The target is dTDP-4-dehydrorhamnose reductase from Verrucomicrobiota.

Target sequence: MGKKQSAYLPTDLAGPLSRYGKDKAEGEKRVMRANPRALIVRLAWVFGHGGKTFMSQLPRILAEQEVVELAGGRTGSCTYAGEAARTIFDLLTVGAEGITHGVQSGQTTWKVFAETAAKLMRARGKKVACREIREIRQSQIAGMRVARPAFSPLDLSETERILGRKIPAWEIGLEEYLREIGC

Starting minibinder sequence: QKLRTVQIVLPFDEESDDPELRDRFLSDLAKLMLRGGVRKVIITINPGGDLVNIDAVVPENFGDPDYRLQ

Structure prediction before any mutation:
Amino acid sequence: MGKKQSAYLPTDLAGPLSRYGKDKAEGEKRVMRANPRALIVRLAWVFGHGGKTFMSQLPRILAEQEVVELAGGRTGSCTYAGEAARTIFDLLTVGAEGITHGVQSGQTTWKVFAETAAKLMRARGKKVACREIREIRQSQIAGMRVARPAFSPLDLSETERILGRKIPAWEIGLEEYLREIGC
Amino acid sequence: QKLRTVQIVLPFDEESDDPELRDRFLSDLAKLMLRGGVRKVIITINPGGDLVNIDAVVPENFGDPDYRLQ
């Protein structure tokens, strides 16, 4: 359900708040029915090189725009695509099956993510034009289709148990991403 | 040698429609799998997405001079 105050376990009932979320949950069921040994890896807030998503574009936006507006009021997990690839590879190598979570550890908001990115960029000597990060309501953002739940972090305890290792924090993934794209 | 199936579930509409992010992500994953000896994997991203046979991925996306088209 979209009202949880602790990270979602892989076995928690999915609480899709939109048609899109319901379609994703049904797709997971279809795959498991067709192949009970399939590996299903849920990601969240993915960012990576070449991506068009807001979080993927944020370093360029921070470098170029003095004021950056972004949605407030949402806490979730995020995922650097490079780390997700390593997590999925490791899960396949150990023969994992069923529903797992492949996000990076920790929780964030879009504002905290942006502030962290700007701080890391400045520490690396990069030009950051952004002077203000302003939270706005989702209804004020062009292109926002369906409101996301206020609290959506995904739990990693089972993934980390299966792998026998910790998944790096999202800040580590963000730093790796910035290095990859030269920021 | 047993065929494995992986479904990757992306939670945002924009991420589902981001072919450049998808392609780079799949390239990174395929590179790891080929170098790590993991074969016979079919990947789909989100329900209804195309199936990608990792053994058939074109090596030009890897940038590795040792990886060659077969």

However plausible, the structures and binding effects described here are computed predictions, not measurements.

## Variant 1

What is the predicted binding consequence of the binder replacement Gln7Glu? None.

Like glutamine, glutamate rests against target Val31 and keeps the first strand's backbone hydrogen bonds to target Leu39 and Val41, which need no particular side chain. The starting design remains the template, the best design so far.

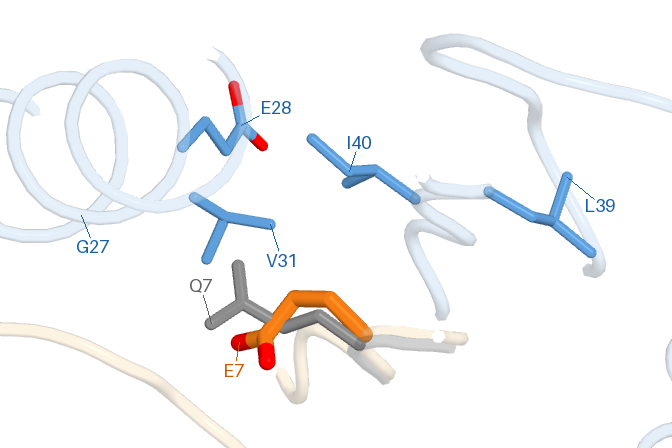
Gln7Glu, with the old side chain gray, the new one orange, and target residues including Val31 and Leu39 blue. Throughout, dashed lines are the polar contacts of just the one model drawn; the text goes by what most predictions agree on, which may be fewer bonds.

## Variant 2

After Phe12Arg, is the binder expected to attach better? No, about as before.

This strand's phenylalanine only grazes target Tyr20 and Arg148, so there is probably little to lose. Arginine settles against Tyr20 without evident benefit.

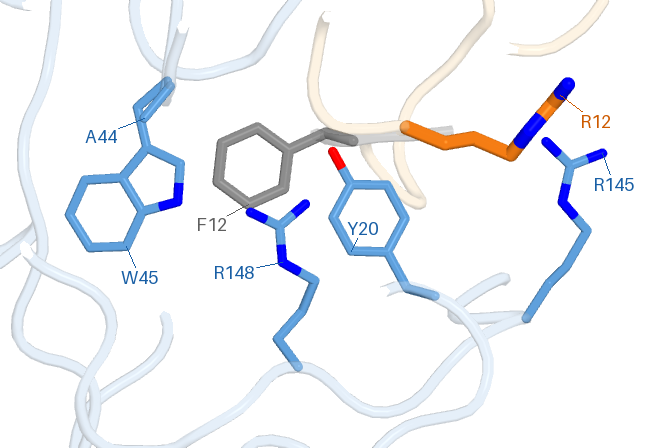
Phe12Arg near target Tyr20 and Arg148.

## Variant 3

Are Ser16Leu, Arg24Leu and Asn46Trp together predicted to strengthen or weaken binding? To weaken it greatly.

Binder helix position 24 loses its hydrogen bond to target His49, and loop position 46 trades its bond to target Lys24 for contact with Gly27. Binder Leu16 merely brushes target Val46. The nonpolar contacts may not repay the lost bonds.

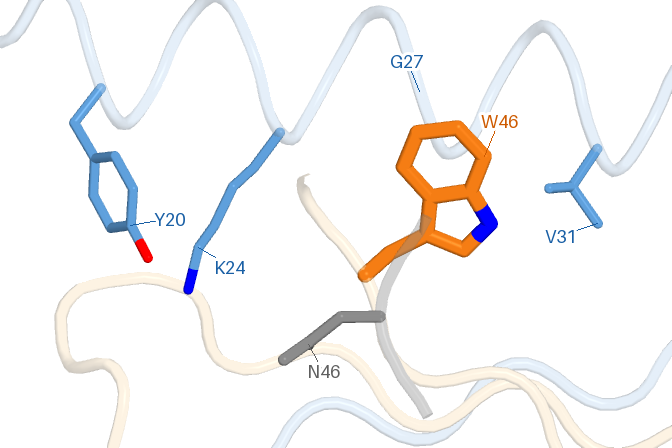
Asn46Trp near target Lys24 and Gly27.

## Variant 4

Do Asp18Ala, Glu20Trp and Phe25Trp help or hurt predicted binding? They hurt badly.

No reliable bound structure emerges. In the template, loop residue Asp18 bonds to the backbone of target Lys52 and Thr53, and binder Glu20 forms a salt bridge with that lysine. Neither replacement can reproduce these links. Tryptophan may also be too large where binder Phe25 meets target Ala81, Ala84, Ala85 and Ile88.

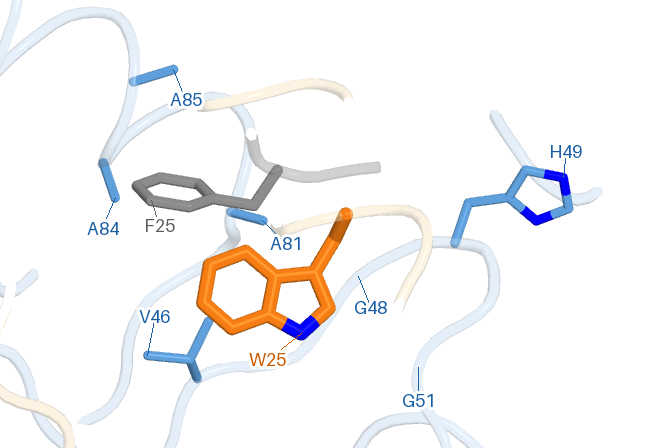
Phe25Trp near target Ala81, Ala84 and Ala85.

## Variant 5

Which is predicted to bind more strongly, the template or the variant with Gln7Ser, Phe12Val and Arg24Met? The template.

The short Ser7 keeps its backbone bonds but no longer reaches target Val31, and binder Met24 loses the hydrogen bond to target His49. These losses may outweigh the new contacts of binder Val12 with target Tyr20 and Lys24.

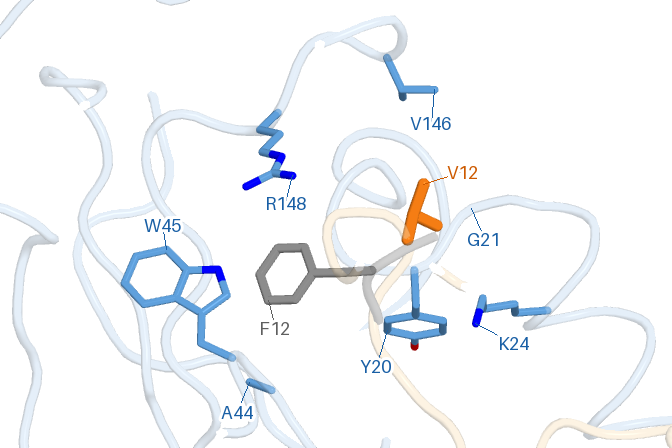
Phe12Val near target Tyr20 and Lys24.

## Variant 6

Do Arg4Lys, Thr5Leu and Leu21Tyr make this a weaker binder? Yes, much weaker in the prediction.

On the binder's strand, Lys4 retains arginine's contacts, but Leu5 gives up a hydrogen bond to target Asn35. On its helix, Tyr21 adds contact with target Gly50, while binder Asp18 loses target Gly51 and Thr53. The larger ring may crowd this glycine-rich loop.

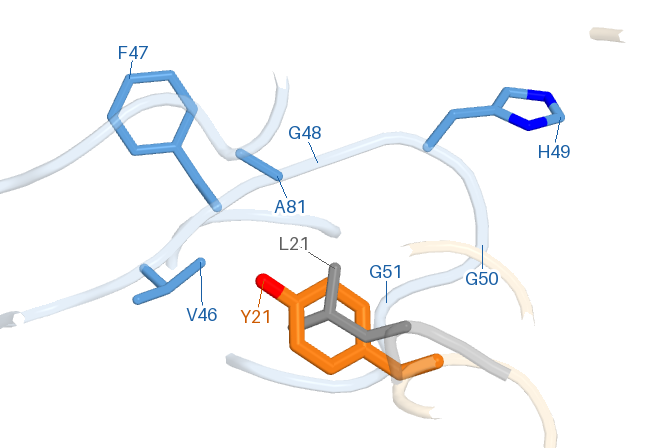
Leu21Tyr near target Val46, Gly48, Gly50 and Gly51.

## Variant 7

What verdict describes the predicted binding effect of Phe12Gln, Met33Tyr and Val41Tyr? Decline.

The drop is large, and the binder cannot be placed with confidence. In the template, helix residue Met33 lies against target Leu92, which binder Val41 just reaches from the second strand. Two tyrosines might overfill that space.

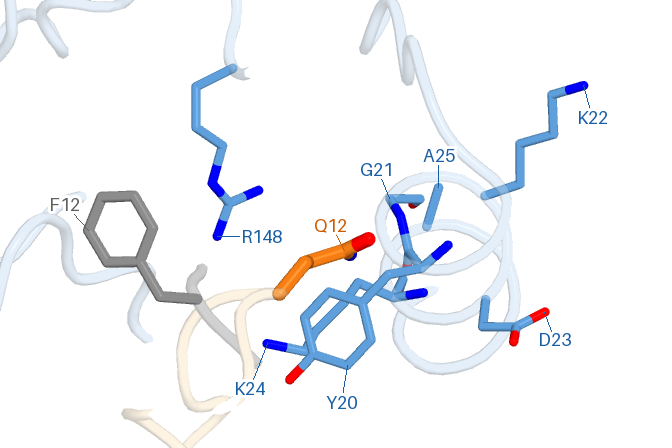
Phe12Gln, overlaid on the template's pose, near target Tyr20, Lys24 and Arg148.

## Variant 8

Could you say whether the binder attaches better after Gln7Leu, Asp18Leu and Pro47Ile? It is predicted to attach far less well.

The binder shifts. Its Leu7 gains contact with target Glu28 and Ile40, but its loop residues Leu18 and Ile47 find no stable partners. Leucine cannot copy aspartate's bonds to the backbone of target Lys52 and Thr53, a plausible part of the cost.

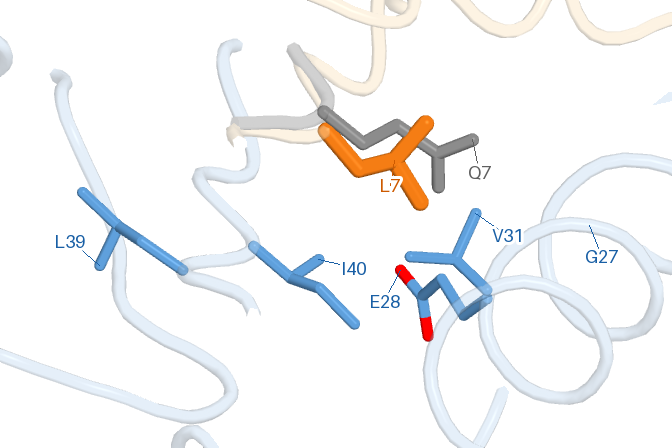
Gln7Leu near target Glu28, Val31 and Ile40.

## Variant 9

Is Leu69Ser predicted to strengthen or weaken binding? Neither; it stays about the same.

This position in the binder's tail makes no lasting target contact with either side chain. The starting design is still the template.

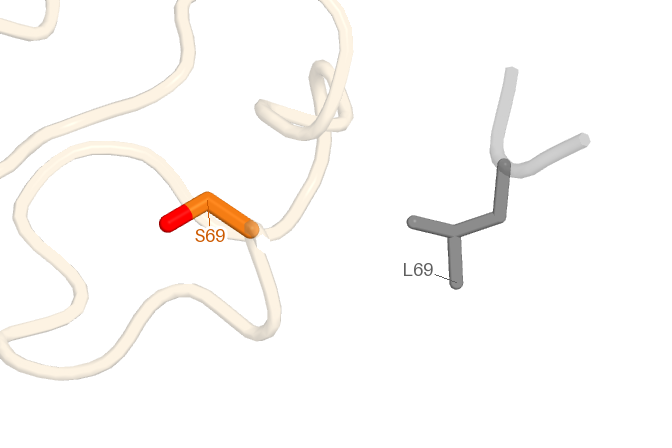
Leu69Ser, with the old binder overlaid on the new pose and no target residue close enough to draw.

## Variant 10

Do Gln7Glu, Tyr67Arg and Leu69Ser help or hurt? They help predicted binding greatly, and all three enter the template.

Binder Glu7 adds contact with target Ile40. In the tail, Arg67 skims target Val94 while binder Ser69 stays unengaged. Binder Leu21 also gains target Phe47, though some other hydrophobic contacts lapse.

Gln7Glu and Leu69Ser are each neutral alone, which suggests Tyr67Arg or the combination matters. These modest contact changes do not explain so large a gain.

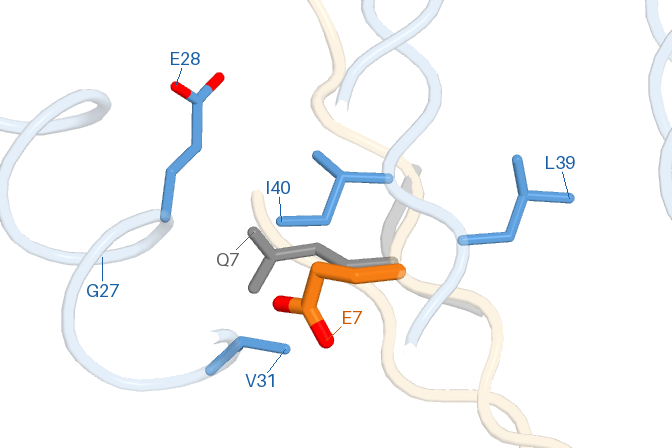
Gln7Glu near target Val31 and Ile40.

## Variant 11

How does the variant with Leu10Gln, Leu32Phe and Met33Ser rank against the template? The template is predicted to bind far more strongly.

The variant yields no trustworthy bound arrangement. In the template's helix, Leu32 covers target Ala85, Arg86 and Phe89, and neighbouring Met33 covers target Phe89 and Leu92. A rigid ring and a small polar group may fit this largely hydrophobic surface poorly. Gln10 also makes the binder's strand more polar.

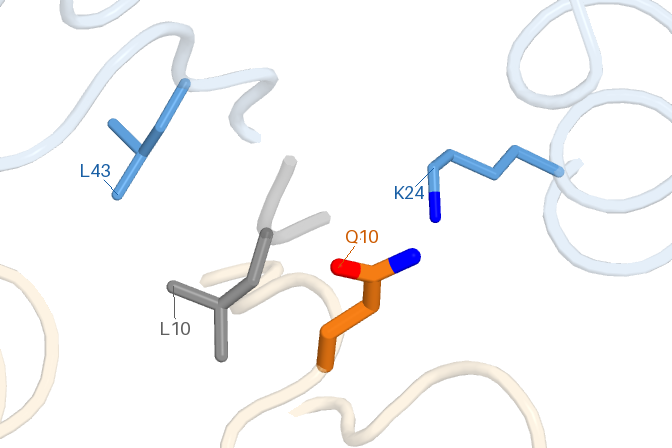
Leu10Gln, overlaid on the template's pose, near target Lys24 and Leu43.

## Variant 12

Do Arg4Ala, Ile8Met and Arg67Lys weaken the binder? Yes, predicted binding falls sharply.

Binder Ala4 loses target Leu92 and the bond to the Ala96 backbone. Binder Met8 keeps target Ile88 but loses Leu43, and binder Lys67 has no steady partner. A backbone bond to target Val41 also disappears, suggesting a loosened strand.

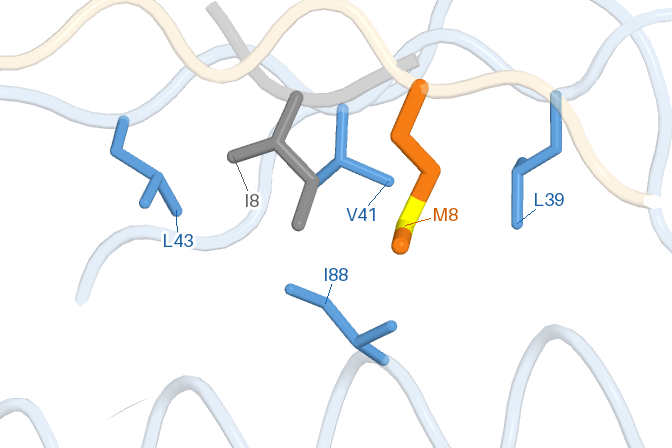
Ile8Met near target Leu43 and Ile88.

## Variant 13

What do Thr5Met, Val9Trp and Ser69Gln bring to predicted binding? Decline.

Binder Met5 loses the hydrogen bond to target Asn35, while binder Trp9 exchanges target Glu28 for Tyr20. Position 69 stays unengaged. The binder shifts, perhaps to accommodate tryptophan, and its helix loses contacts with target Leu43 and Phe89.

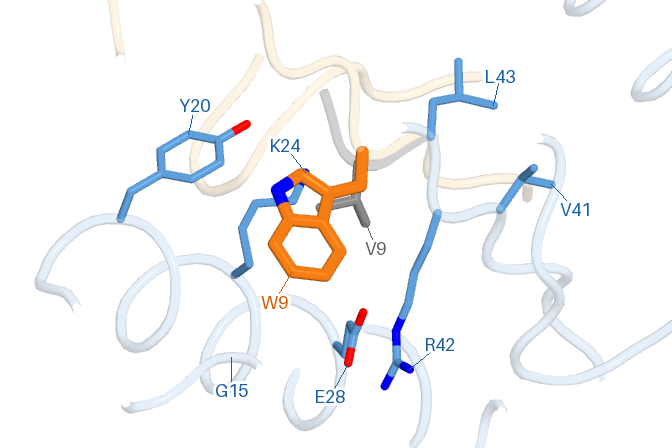
Val9Trp near target Tyr20, Lys24 and Arg42.

## Variant 14

After Pro11Glu, is the binder expected to attach better? Yes, it is, and this variant becomes the template.

Binder Pro11 lies against target Leu43, Ala44 and Val46. Glutamate instead meets target Lys24, Glu28, Ile40 and Arg42, and takes over the backbone bonds to Val41 and Leu43 from binder Val9. The strand thus slides by two residues, moving Val9 beside target Val31.

Proline lacks the backbone NH needed for this pairing, so its removal may explain the gain. The new negative charge has mixed surroundings, with two basic neighbours and one acidic.

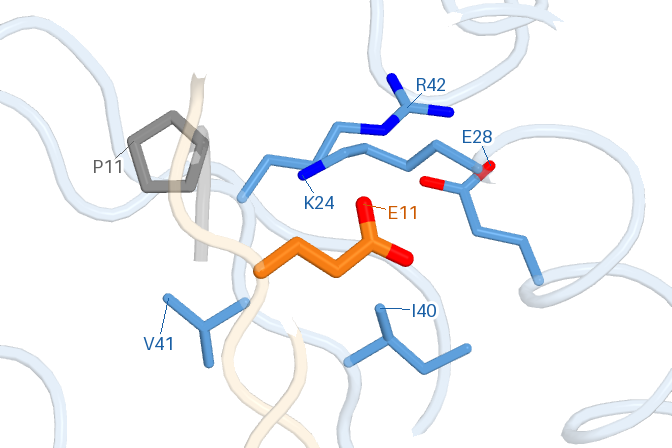
Pro11Glu, with the old binder overlaid on the new pose, near target Lys24, Glu28 and Arg42.

## Variant 15

Are Val9Ala, Glu14Val and Asp64His predicted to strengthen or weaken binding? Neither, so the template stays.

Binder Ala9 preserves valine's partners and backbone bonds. In the binder's loops, Val14 gains target Arg148 and a hydrogen bond to Tyr20, whereas position 64 loses its backbone bond to target Thr93. These changes may cancel.

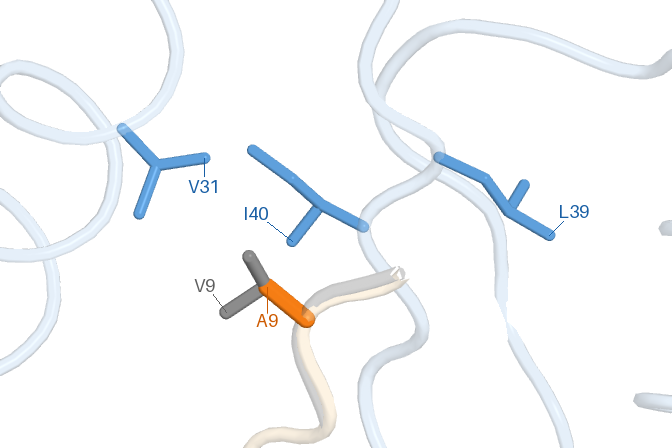
Val9Ala near target Val31, Leu39 and Ile40.

## Variant 16

Do Leu10Ile, Leu29Tyr and Leu32Met help or hurt predicted binding? Neither, and none is kept.

Binder Ile10 retains target Ile88 and swaps Val41 for Leu43. On the binder's helix, Met32 keeps leucine's partners and Tyr29 bonds to the backbone of target Ile88 and Phe89. Binder Phe25 loses target Ile88, possibly offsetting those bonds.

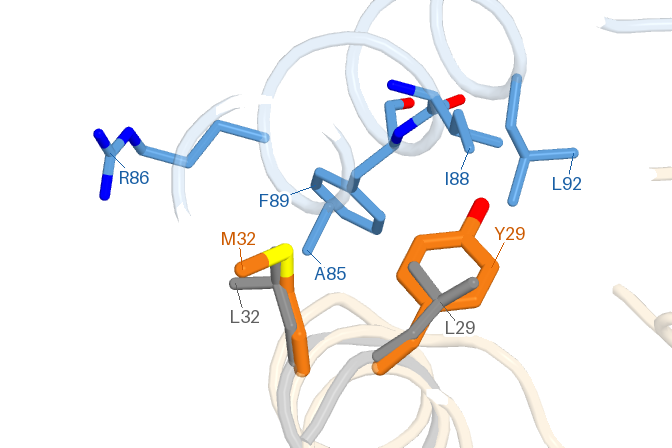
Leu29Tyr and Leu32Met near target Ala85, Ile88 and Phe89.

## Variant 17

Which binds more strongly, the Glu11Ala variant or the template? Neither; the predictions look equivalent.

Alanine keeps the backbone bonds to target Val41 and Leu43 and still touches Lys24 and Arg42. This supports the inference that position 11 benefits from backbone pairing more than from charge.

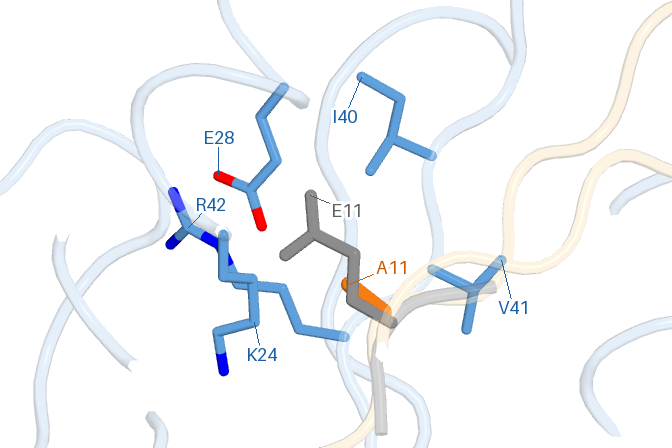
Glu11Ala near target Lys24, Val41 and Arg42.

## What this target wants

The best predicted design carries Gln7Glu, Pro11Glu, Tyr67Arg and Leu69Ser, and ranks far above the start.

Final sequence: QKLRTVEIVLEFDEESDDPELRDRFLSDLAKLMLRGGVRKVIITINPGGDLVNIDAVVPENFGDPDRRSQ

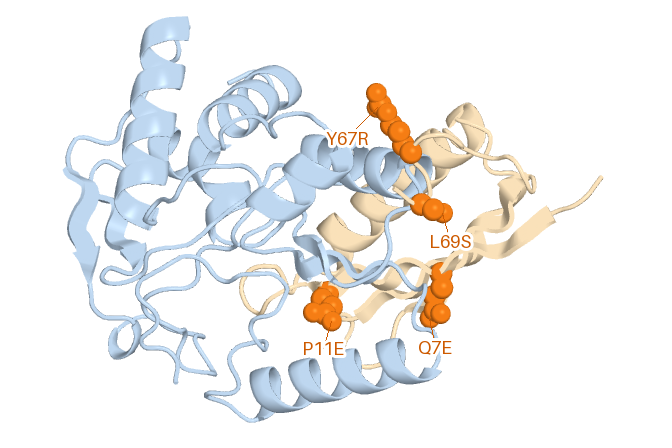
The final complex, with the target pale blue, the binder pale orange and the changed side chains as orange spheres.

The predictions favor a binder strand whose positions 7, 9 and 11 pair with the backbone of target Leu39, Val41 and Leu43. Glutamate or alanine suits position 11 better than proline. They also favor a hydrophobic helix face, with binder Leu21 against the target loop from Val46 to Gly51, and positions 25, 29, 32 and 33 along target Ala81 to Leu92. Tyrosine at 29 and methionine at 32 appear tolerable.

Polar side chains complete the modelled interface: binder Asp18 bonds to the backbone of target Lys52 and Thr53, and binder Arg24 to that of target His49. Binder Glu20 pairs with target Lys52, and binder Glu15 with target Arg74 and Arg148. The binder's Arg67 seems worth keeping, though its role is unexplained.

The predictions discourage nonpolar replacements at binder positions 18 and 24, and larger aromatic rings at 21, 25 and 33. Those warnings come from combined replacements, so no single change can take the blame.